The target is a DNA-binding protein from Euryarchaeota.

Target sequence: MKREVIIDTNGLMIPGQFGIDIFMELKRLGFDSYVVPRASVRELEKISTQGRGRDSTAAKIALSLLDRCTIVEKEGFADDVIMELATSKEDTVLTSDVELKKRLCSKGVSIVQLRERTHLSL

Starting nanobody (numbered sequentially, not by an antibody scheme): QVKLEESGGGSVQAGGSLRLSCAASGHISFINSMGWFRQVPGKEREGVARISSDDDSKWYADSVRDRFTISQDNAKNTVYLQMNSLKLEDTAIYYCTLRYFGSGPDGRFRYVWGQGTQVTVSS

The two are predicted to dock like this:
Amino acid sequence: MKREVIIDTNGLMIPGQFGIDIFMELKRLGFDSYVVPRASVRELEKISTQGRGRDSTAAKIALSLLDRCTIVEKEGFADDVIMELATSKEDTVLTSDVELKKRLCSKGVSIVQLRERTHLSL
Amino acid sequence: QVKLEESGGGSVQAGGSLRLSCAASGHISFINSMGWFRQVPGKEREGVARISSDDDSKWYADSVRDRFTISQDNAKNTVYLQMNSLKLEDTAIYYCTLRYFGSGPDGRFRYVWGQGTQVTVSS
């Protein structure tokens, strides 16, 4: 049974920022399907070209990881698209966006977060 | 430190119009979007309208589509919400929001919220 997780822009930057293999961590947590909105890809492209130093590098690393992901072509702002894709407790999102977490939690959506800058957990 | 300055709220009779403004100031790496959320006391905040800083694309909640218009002046980092054909159910506190990229070792997108401005629609 495939179990998917939706990854926001900030989540994809974790490998470049902290040296963490998020796919190994997500697999450990039971996820083997990784979904990213097209809008998040566009956000990463902007950071890669307009961001400073480490931000640009982290975004470029994130872009290189997209071949591990399924990209969803739904139109809209990245966080709004995630809210439309994740609708119940059966859906899971990897995010460090405090506001997005609040909105998702209000719908009962499961959240994966980076803990202690070292690992992911539910 | 990024700050938002809201103006234009107030009271109006149903069917009337109001125009909200919100200006962003401070040190910003780059803005992703600006927009408006609203909150009725005792309920969750809900999105009203957003506009992309990059390409001017817009989003509206279904409840306000065709009645509200969002626009921006990028030279002034200012967003406007024209609210026409106002209904009783549009009564709420309206919050300007800005989503921007905050640079740093843990660089990420973040929200800034305004203080909120009351819009009251009466019959």
């Amino acid at each position: 049974m495939k179990r998917e997780v939706i990854i926001d822009t900030n989540g994809l930057m974790i490998p470049g920022q902290f040296g963490i293999d998020i796919f190994m961590e997500l697999k450990r947590l039971g996820f083997d399907s990784y979904v990213v909105p097209r809008a998040s890809v566009r956000e990463l492209e902007k950071i890669s070209t307009q961001g400073r130093g480490r931000d640009s590098t982290a975004a470029k690393i994130a872009l290189s990881l997209l071949d591990r992901c399924t990209i969803v072509e739904k139109e809209g702002f990245a966080d709004d698209v995630i809210m439309e894709l994740a609708t119940s407790k059966e859906d899971t999102v990897l995010t460090s966006d405090v506001e997005l977490k609040k909105r998702l939690c209000s719908k009962g959506v499961s959240i994966v977060q980076l803990r202690e800058r070292t690992h992911l957990s539910l | 430190q990024v700050k938002l300055e809201e103006s234009g709220g107030g009271s109006v009779q149903a069917g009337g119009s109001l125009r909200l403004s919100c200006a962003a100031s401070g040190h910003i790496s780059f803005i992703n979007s600006m927009g408006w959320f609203r909150q009725v006391p005792g309920k969750e905040r809900e999105g009203v309208a957003r506009i992309s800083s990059d390409d001017d694309s817009k989003w509206y909640a279904d409840s306000v589509r065709d009645r509200f218009t969002i626009s921006q002046d990028n030279a002034k980092n200012t967003v406007y919400l024209q609210m026409n054909s106002l209904k009783l159910e549009d009564t709420a506190i309206y919050y300007c929001t800005l989503r921007y990229f905050g640079s740093g070792p843990d660089g990420r997108f973040r929200y800034v919220w305004g203080q909120g401005t009351q819009v009251t629609v009466s019959s």

Every structure and binding effect described here was predicted by computation, and none was measured.

## Mutant 1: Asp55Gly

Binder Asp55, in CDR2, had no stable contact with the target. Replacing it with glycine was predicted to be tolerated, but the edit was not kept. Glycine made no contact either, and the neighboring Asp54 lost its salt bridge to target Lys46 while binder Ser53 gained a hydrogen bond there, perhaps an even trade.

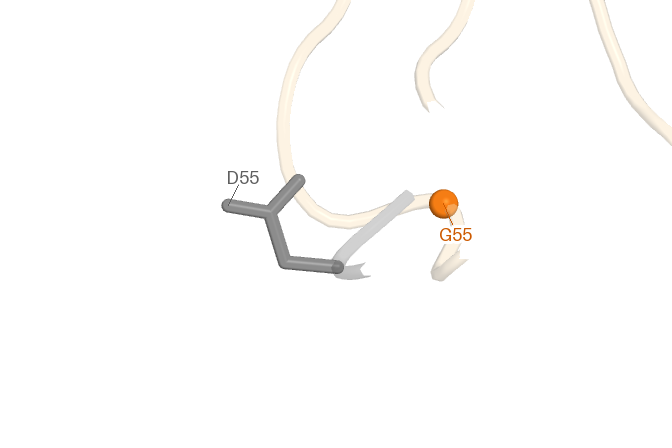
Asp55Gly, with the old binder laid onto the new pose, the old side chain gray and the new orange; target residues, blue in close-ups, are too distant to appear. These views use one predicted model apiece and draw its polar contacts as dashes; only those that persist from model to model count as bonds in the text.

## Mutant 2: Gly104Leu

Gly104, in CDR3, only grazed target Asp55. The leucine mutant came out ahead in the prediction and became the best design so far. Leu104 had no lasting target contact, so it may have acted by restricting the loop's flexibility. An unfavorable approach of binder Arg50 to target Arg103 also disappeared.

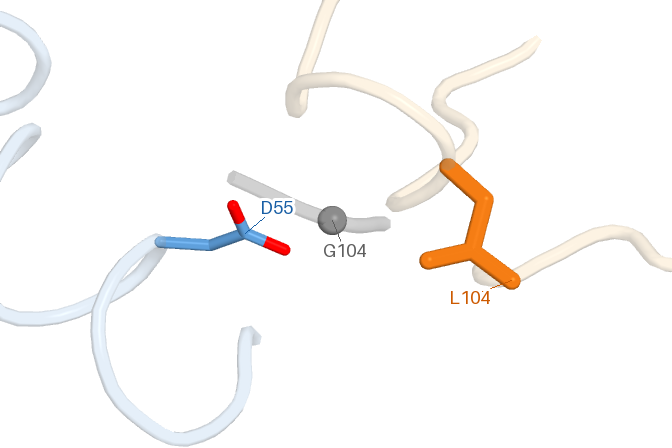
Gly104Leu beside target Asp55.

## Mutant 3: Phe101Met

Phe101, in CDR3, lay against target Met13, Ile47 and Asp55. With methionine, predicted binding was much weaker. Met101 still reached Ile47 and Asp55 but not Met13, suggesting that a flexible chain filled this partly hydrophobic site less well than a flat ring.

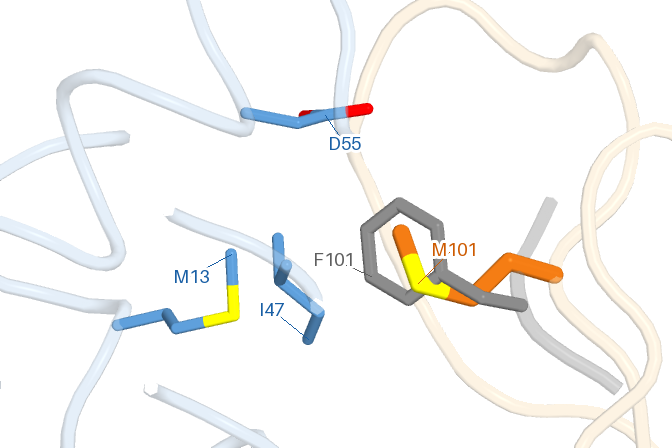
Phe101Met with target Met13, Ile47 and Asp55.

## Mutant 4: Phe30Tyr

Phe30, in CDR1, rested on target Lys46 and Ile47. Tyrosine left predicted binding about unchanged and was not adopted. It kept both contacts, so the site apparently had room for a hydroxyl but gained nothing from it.

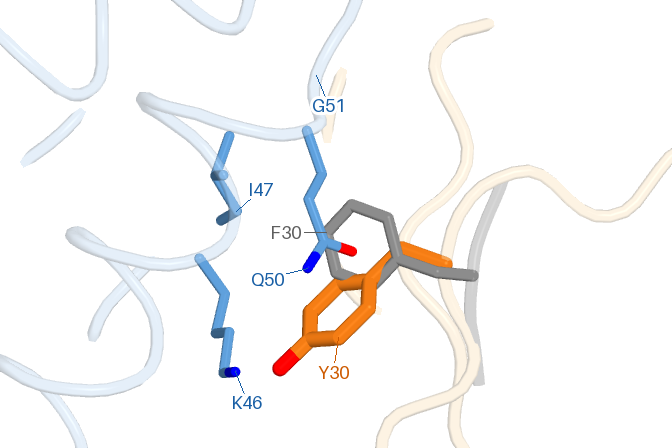
Phe30Tyr with target Lys46, Ile47, Gln50 and Gly51.

## Mutant 5: Ser103His

Ser103, in CDR3, formed a hydrogen bond with target Asp55. Histidine was predicted to be tolerated, without displacing the best design so far. It bonded to the same carboxylate, probably standing in for the serine hydroxyl.

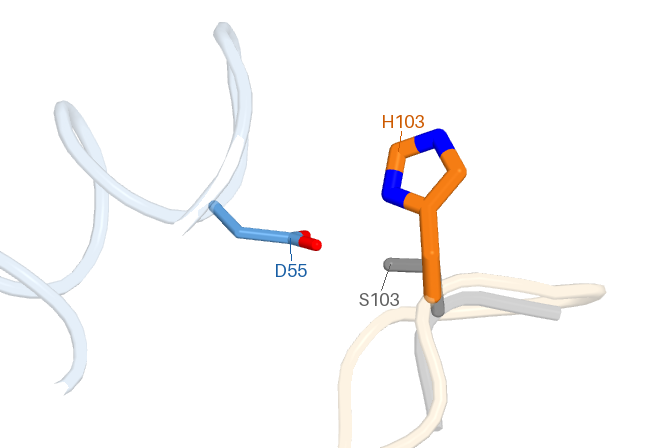
Ser103His with target Asp55.

## Mutant 6: Arg50Gly

Arg50, in CDR2, lay against target Phe77 and formed salt bridges with Asp79 and Asp80. The modelled interface deteriorated sharply with glycine. Both bridges vanished and Phe77 was hardly contacted, which likely left this acidic and aromatic patch without its main partner.

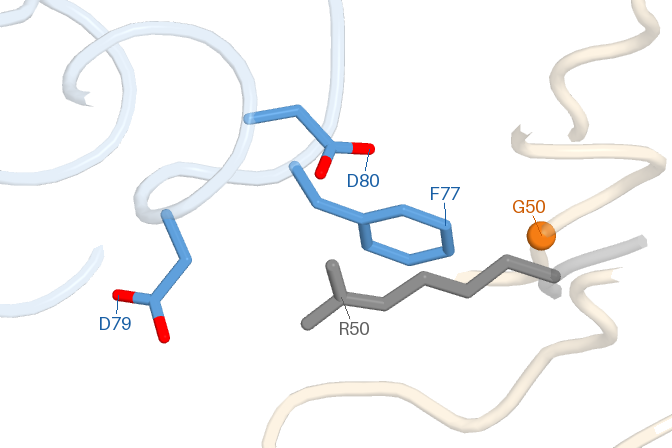
Arg50Gly with target Phe77, Asp79 and Asp80.

## Mutant 7: Phe101His

Histidine replaced the CDR3 phenylalanine that touched target Met13, Ile47 and Asp55. The edit was predicted to be severely damaging. Like methionine, His101 retained Ile47 and Asp55 but missed Met13. A ring alone did not seem sufficient; phenylalanine's size and hydrophobicity probably mattered too.

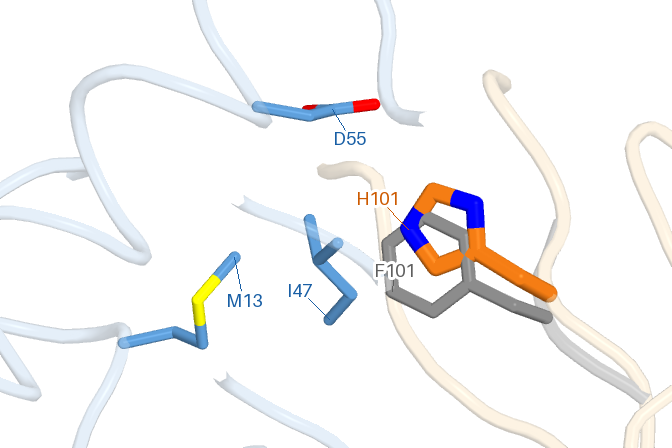
Phe101His with target Met13, Ile47 and Asp55.

## Mutant 8: Gly107Leu

Gly107, in CDR3, made a backbone hydrogen bond to target Gln17. Leucine was expected to reduce affinity greatly. It preserved that bond and touched target Asp55, but binder Ser103 and Arg108 lost their hydrogen bonds to Asp55 and the Ser96 backbone, respectively. The added bulk may have distorted the loop.

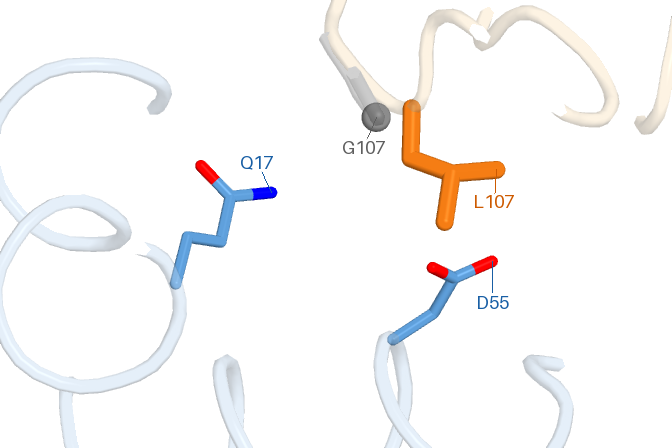
Gly107Leu with target Gln17 and Asp55.

## Mutant 9: Ser103Gln

Glutamine replaced the CDR3 serine bonded to target Asp55. This mutant fell far behind in the prediction. Gln103 turned instead to target Asn10, Met13 and Gln17, and the binder shifted, losing the backbone bond from its Gly107 to Gln17. The new contacts apparently came at the expense of the loop's overall fit.

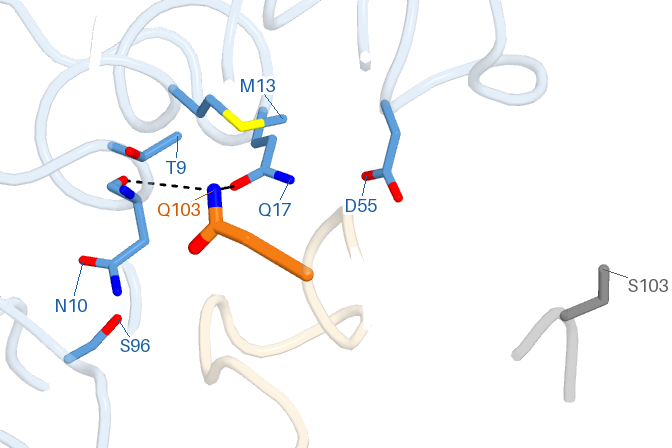
Ser103Gln, with the old binder laid onto the new pose, near target Thr9, Asn10, Met13, Gln17, Asp55 and Ser96.

## Mutant 10: Arg108Ser

Arg108, in CDR3, leaned on target Asn10 and hydrogen-bonded to the Ser96 backbone. Predicted binding was far weaker with serine, which only brushed these residues. The pose shifted, and binder Gly107 and Phe109 lost their backbone bonds to the target, suggesting that the long arginine helped seat the loop.

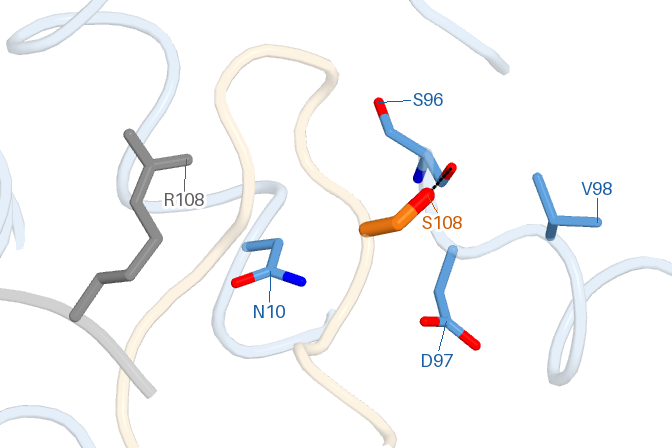
Arg108Ser, with the old binder laid onto the new pose, near target Asn10, Ser96, Asp97 and Val98.

## Mutant 11: Arg50Asn

Asparagine replaced the CDR2 arginine that engaged target Phe77, Asp79 and Asp80. The edit was predicted to be damaging, though less so than glycine. Asn50 kept the Phe77 contact but neither salt bridge, so both packing and positive charge appeared to contribute here.

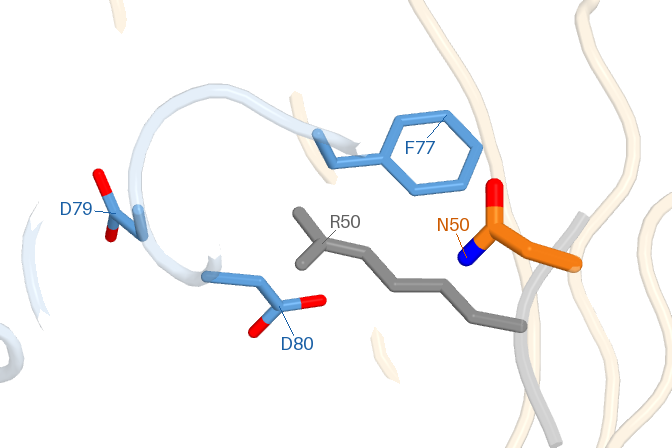
Arg50Asn with target Phe77, Asp79 and Asp80.

## Mutant 12: Arg108Lys/Phe109Lys

In CDR3, Arg108 contacted target Asn10 and Ser96, while Phe109 covered Thr9, Glu43 and Ile47 and bonded to Asn10 through its backbone. With lysine at both positions, the modelled interface deteriorated badly. The pose moved, Lys108 merely skimmed target Val98, and Lys109 found no stable partner. Positive charge at 108 did not rescue a loop stripped of its phenylalanine, though the two effects could not be separated.

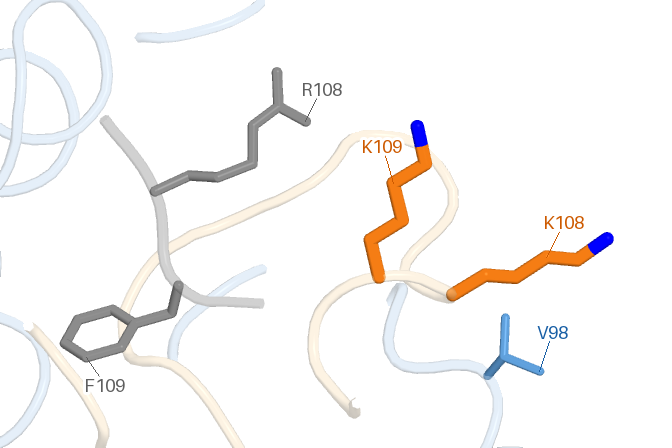
Arg108Lys/Phe109Lys, with the old binder laid onto the new pose, near target Val98.

## Mutant 13: Phe30Val/Ser103Arg

Phe30 in CDR1 touched target Lys46 and Ile47, and Ser103 in CDR3 bonded to target Asp55. Together, the edits were expected to reduce affinity substantially. Val30 kept both contacts, and the binder's new Arg103 formed a salt bridge with Asp55 but approached target Arg54. Charge repulsion, the smaller side chain at 30, or both may have been responsible.

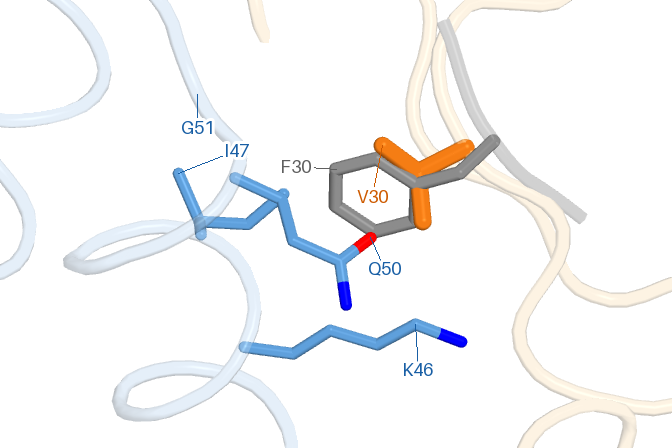
Phe30Val with target Lys46, Ile47, Gln50 and Gly51.

## Mutant 14: Asp56Ser/Asp106Tyr

Asp56, in CDR2, had no persistent target contact, whereas Asp106, in CDR3, touched target Phe18 and formed a salt bridge with Arg117. The pair was predicted to be advantageous and joined Gly104Leu in the best design so far. Ser56 remained unengaged, while Tyr106 lay against both Phe18 and Arg117. Nonpolar packing may have suited this site better than a charge pair, but neither edit was tested alone.

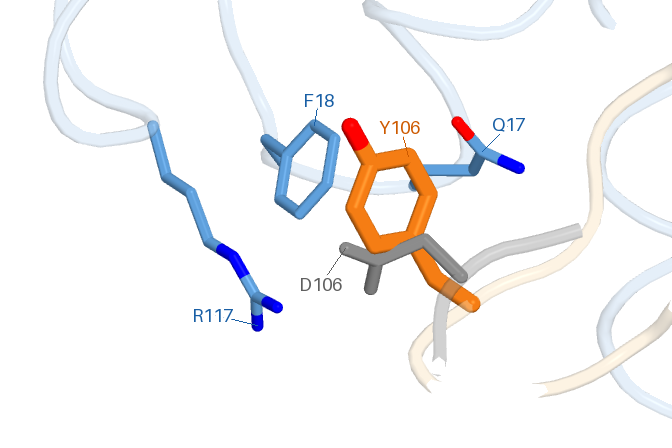
Asp106Tyr with target Gln17, Phe18 and Arg117.

## Mutant 15: Ser52Phe

Ser52, in CDR2, now made only marginal contact with target Phe77. With phenylalanine, predicted binding was much weaker. The new ring did meet Phe77, but binder Asn32 lost its hydrogen bond to target Glu43, and binder Tyr111 lost those to Asp79 and Asp97. The bulk probably disturbed the fit elsewhere.

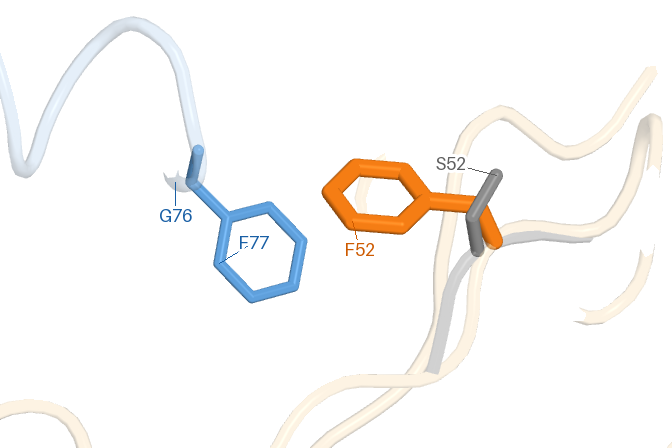
Ser52Phe with target Gly76 and Phe77.

## Mutant 16: Ser33Arg/Arg99Lys

Ser33 in CDR1 touched target Phe77, and Arg99 in CDR3 formed salt bridges with target Glu43 and Asp97. The double mutant came out behind in the prediction. Lys99 kept only the Glu43 bridge. Arg33 paired with target Asp79 but sat near target Arg103, and binder Arg50 lost its own Asp79 bridge. The two binder arginines may have competed, although neither edit could be blamed individually.

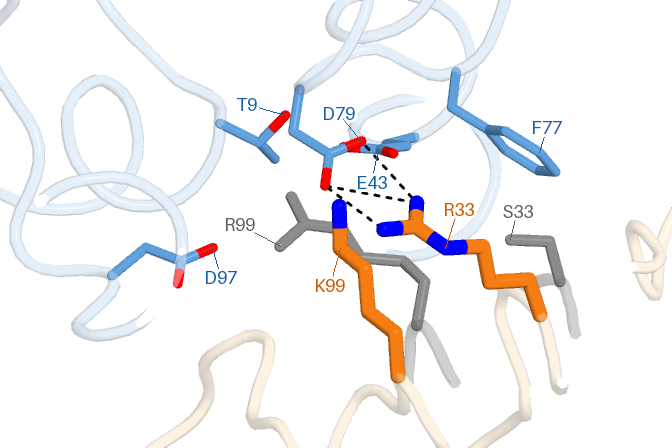
Ser33Arg/Arg99Lys with target Thr9, Glu43, Phe77, Asp79 and Asp97.

## Mutant 17: Tyr106Val

Tyr106, in CDR3, lay against target Phe18 and Arg117. Valine made little difference to predicted binding, and tyrosine was retained. Val106 contacted only Phe18, implying that an aromatic ring and the Arg117 contact were both dispensable.

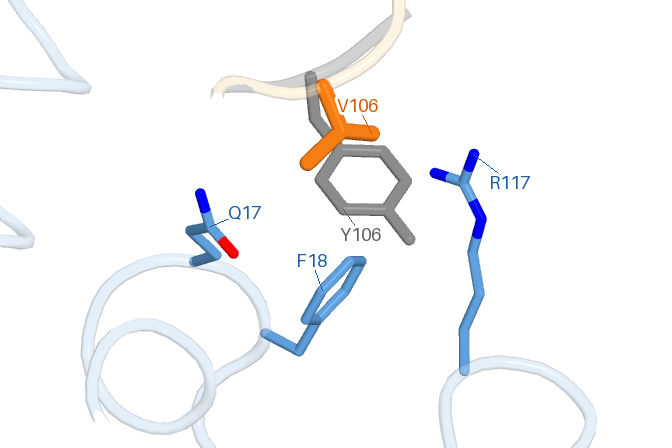
Tyr106Val with target Gln17, Phe18 and Arg117.

## Mutant 18: Arg99His

Arg99, in CDR3, formed salt bridges with target Glu43 and Asp97. The modelled interface improved with histidine, and the edit was kept. His99 scarcely reached Glu43 and made neither bridge, while binder Arg108 regained a hydrogen bond to the target Ser96 backbone. The contacts did not clearly explain the gain.

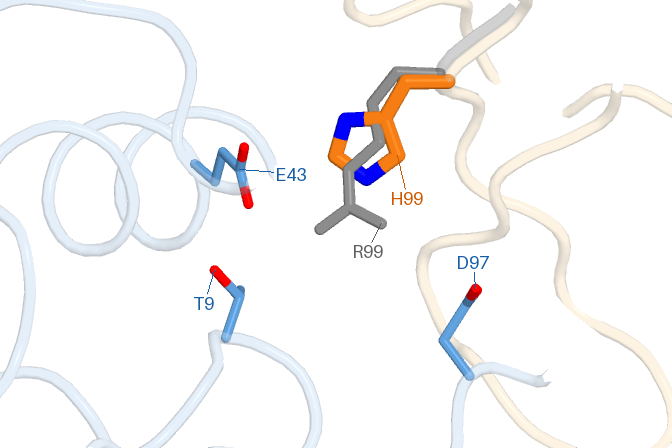
Arg99His with target Thr9, Glu43 and Asp97.

## Final design and target preferences

The best design overall carried Asp56Ser/Arg99His/Gly104Leu/Asp106Tyr. Its interface was modelled with confidence, and its predicted binding was far stronger than that of the starting nanobody.

Final sequence: QVKLEESGGGSVQAGGSLRLSCAASGHISFINSMGWFRQVPGKEREGVARISSDDSSKWYADSVRDRFTISQDNAKNTVYLQMNSLKLEDTAIYYCTLHYFGSLPYGRFRYVWGQGTQVTVSS

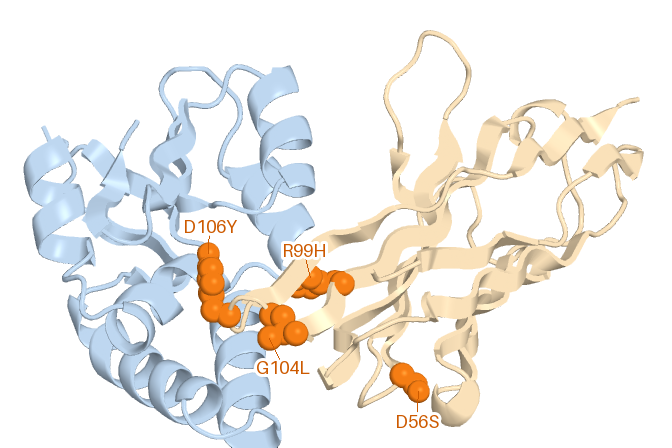
The final complex, with the target pale blue, the binder pale orange and the side chains that differ from the start as orange spheres.

The predictions favored an interface built mainly on CDR3: phenylalanine at 101 beside target Ile47, glycine at 107 by Gln17, and arginine at 108 reaching Ser96. Binder Phe109, changed only alongside Arg108, covered target Thr9, Glu43 and Ile47, and the untested Tyr111 engaged Asp79, Asp97 and Leu100. Tyrosine or valine served at 106 against target Phe18, serine or histidine at 103, and leucine was preferred to glycine at 104. Outside CDR3, the models favored arginine at 50 for target Phe77, Asp79 and Asp80, and accepted either phenylalanine or tyrosine at 30 over Lys46 and Ile47.

The predictions argued against bulk at binder positions 52 and 107, shorter side chains at 50 and 108, methionine or histidine at 101, and glutamine at 103. Salt bridges were not uniformly valuable: those of binder Arg50 appeared important, those at 99 and 106 could be given up, and both mutants that placed a new arginine near a target arginine fell behind in the prediction.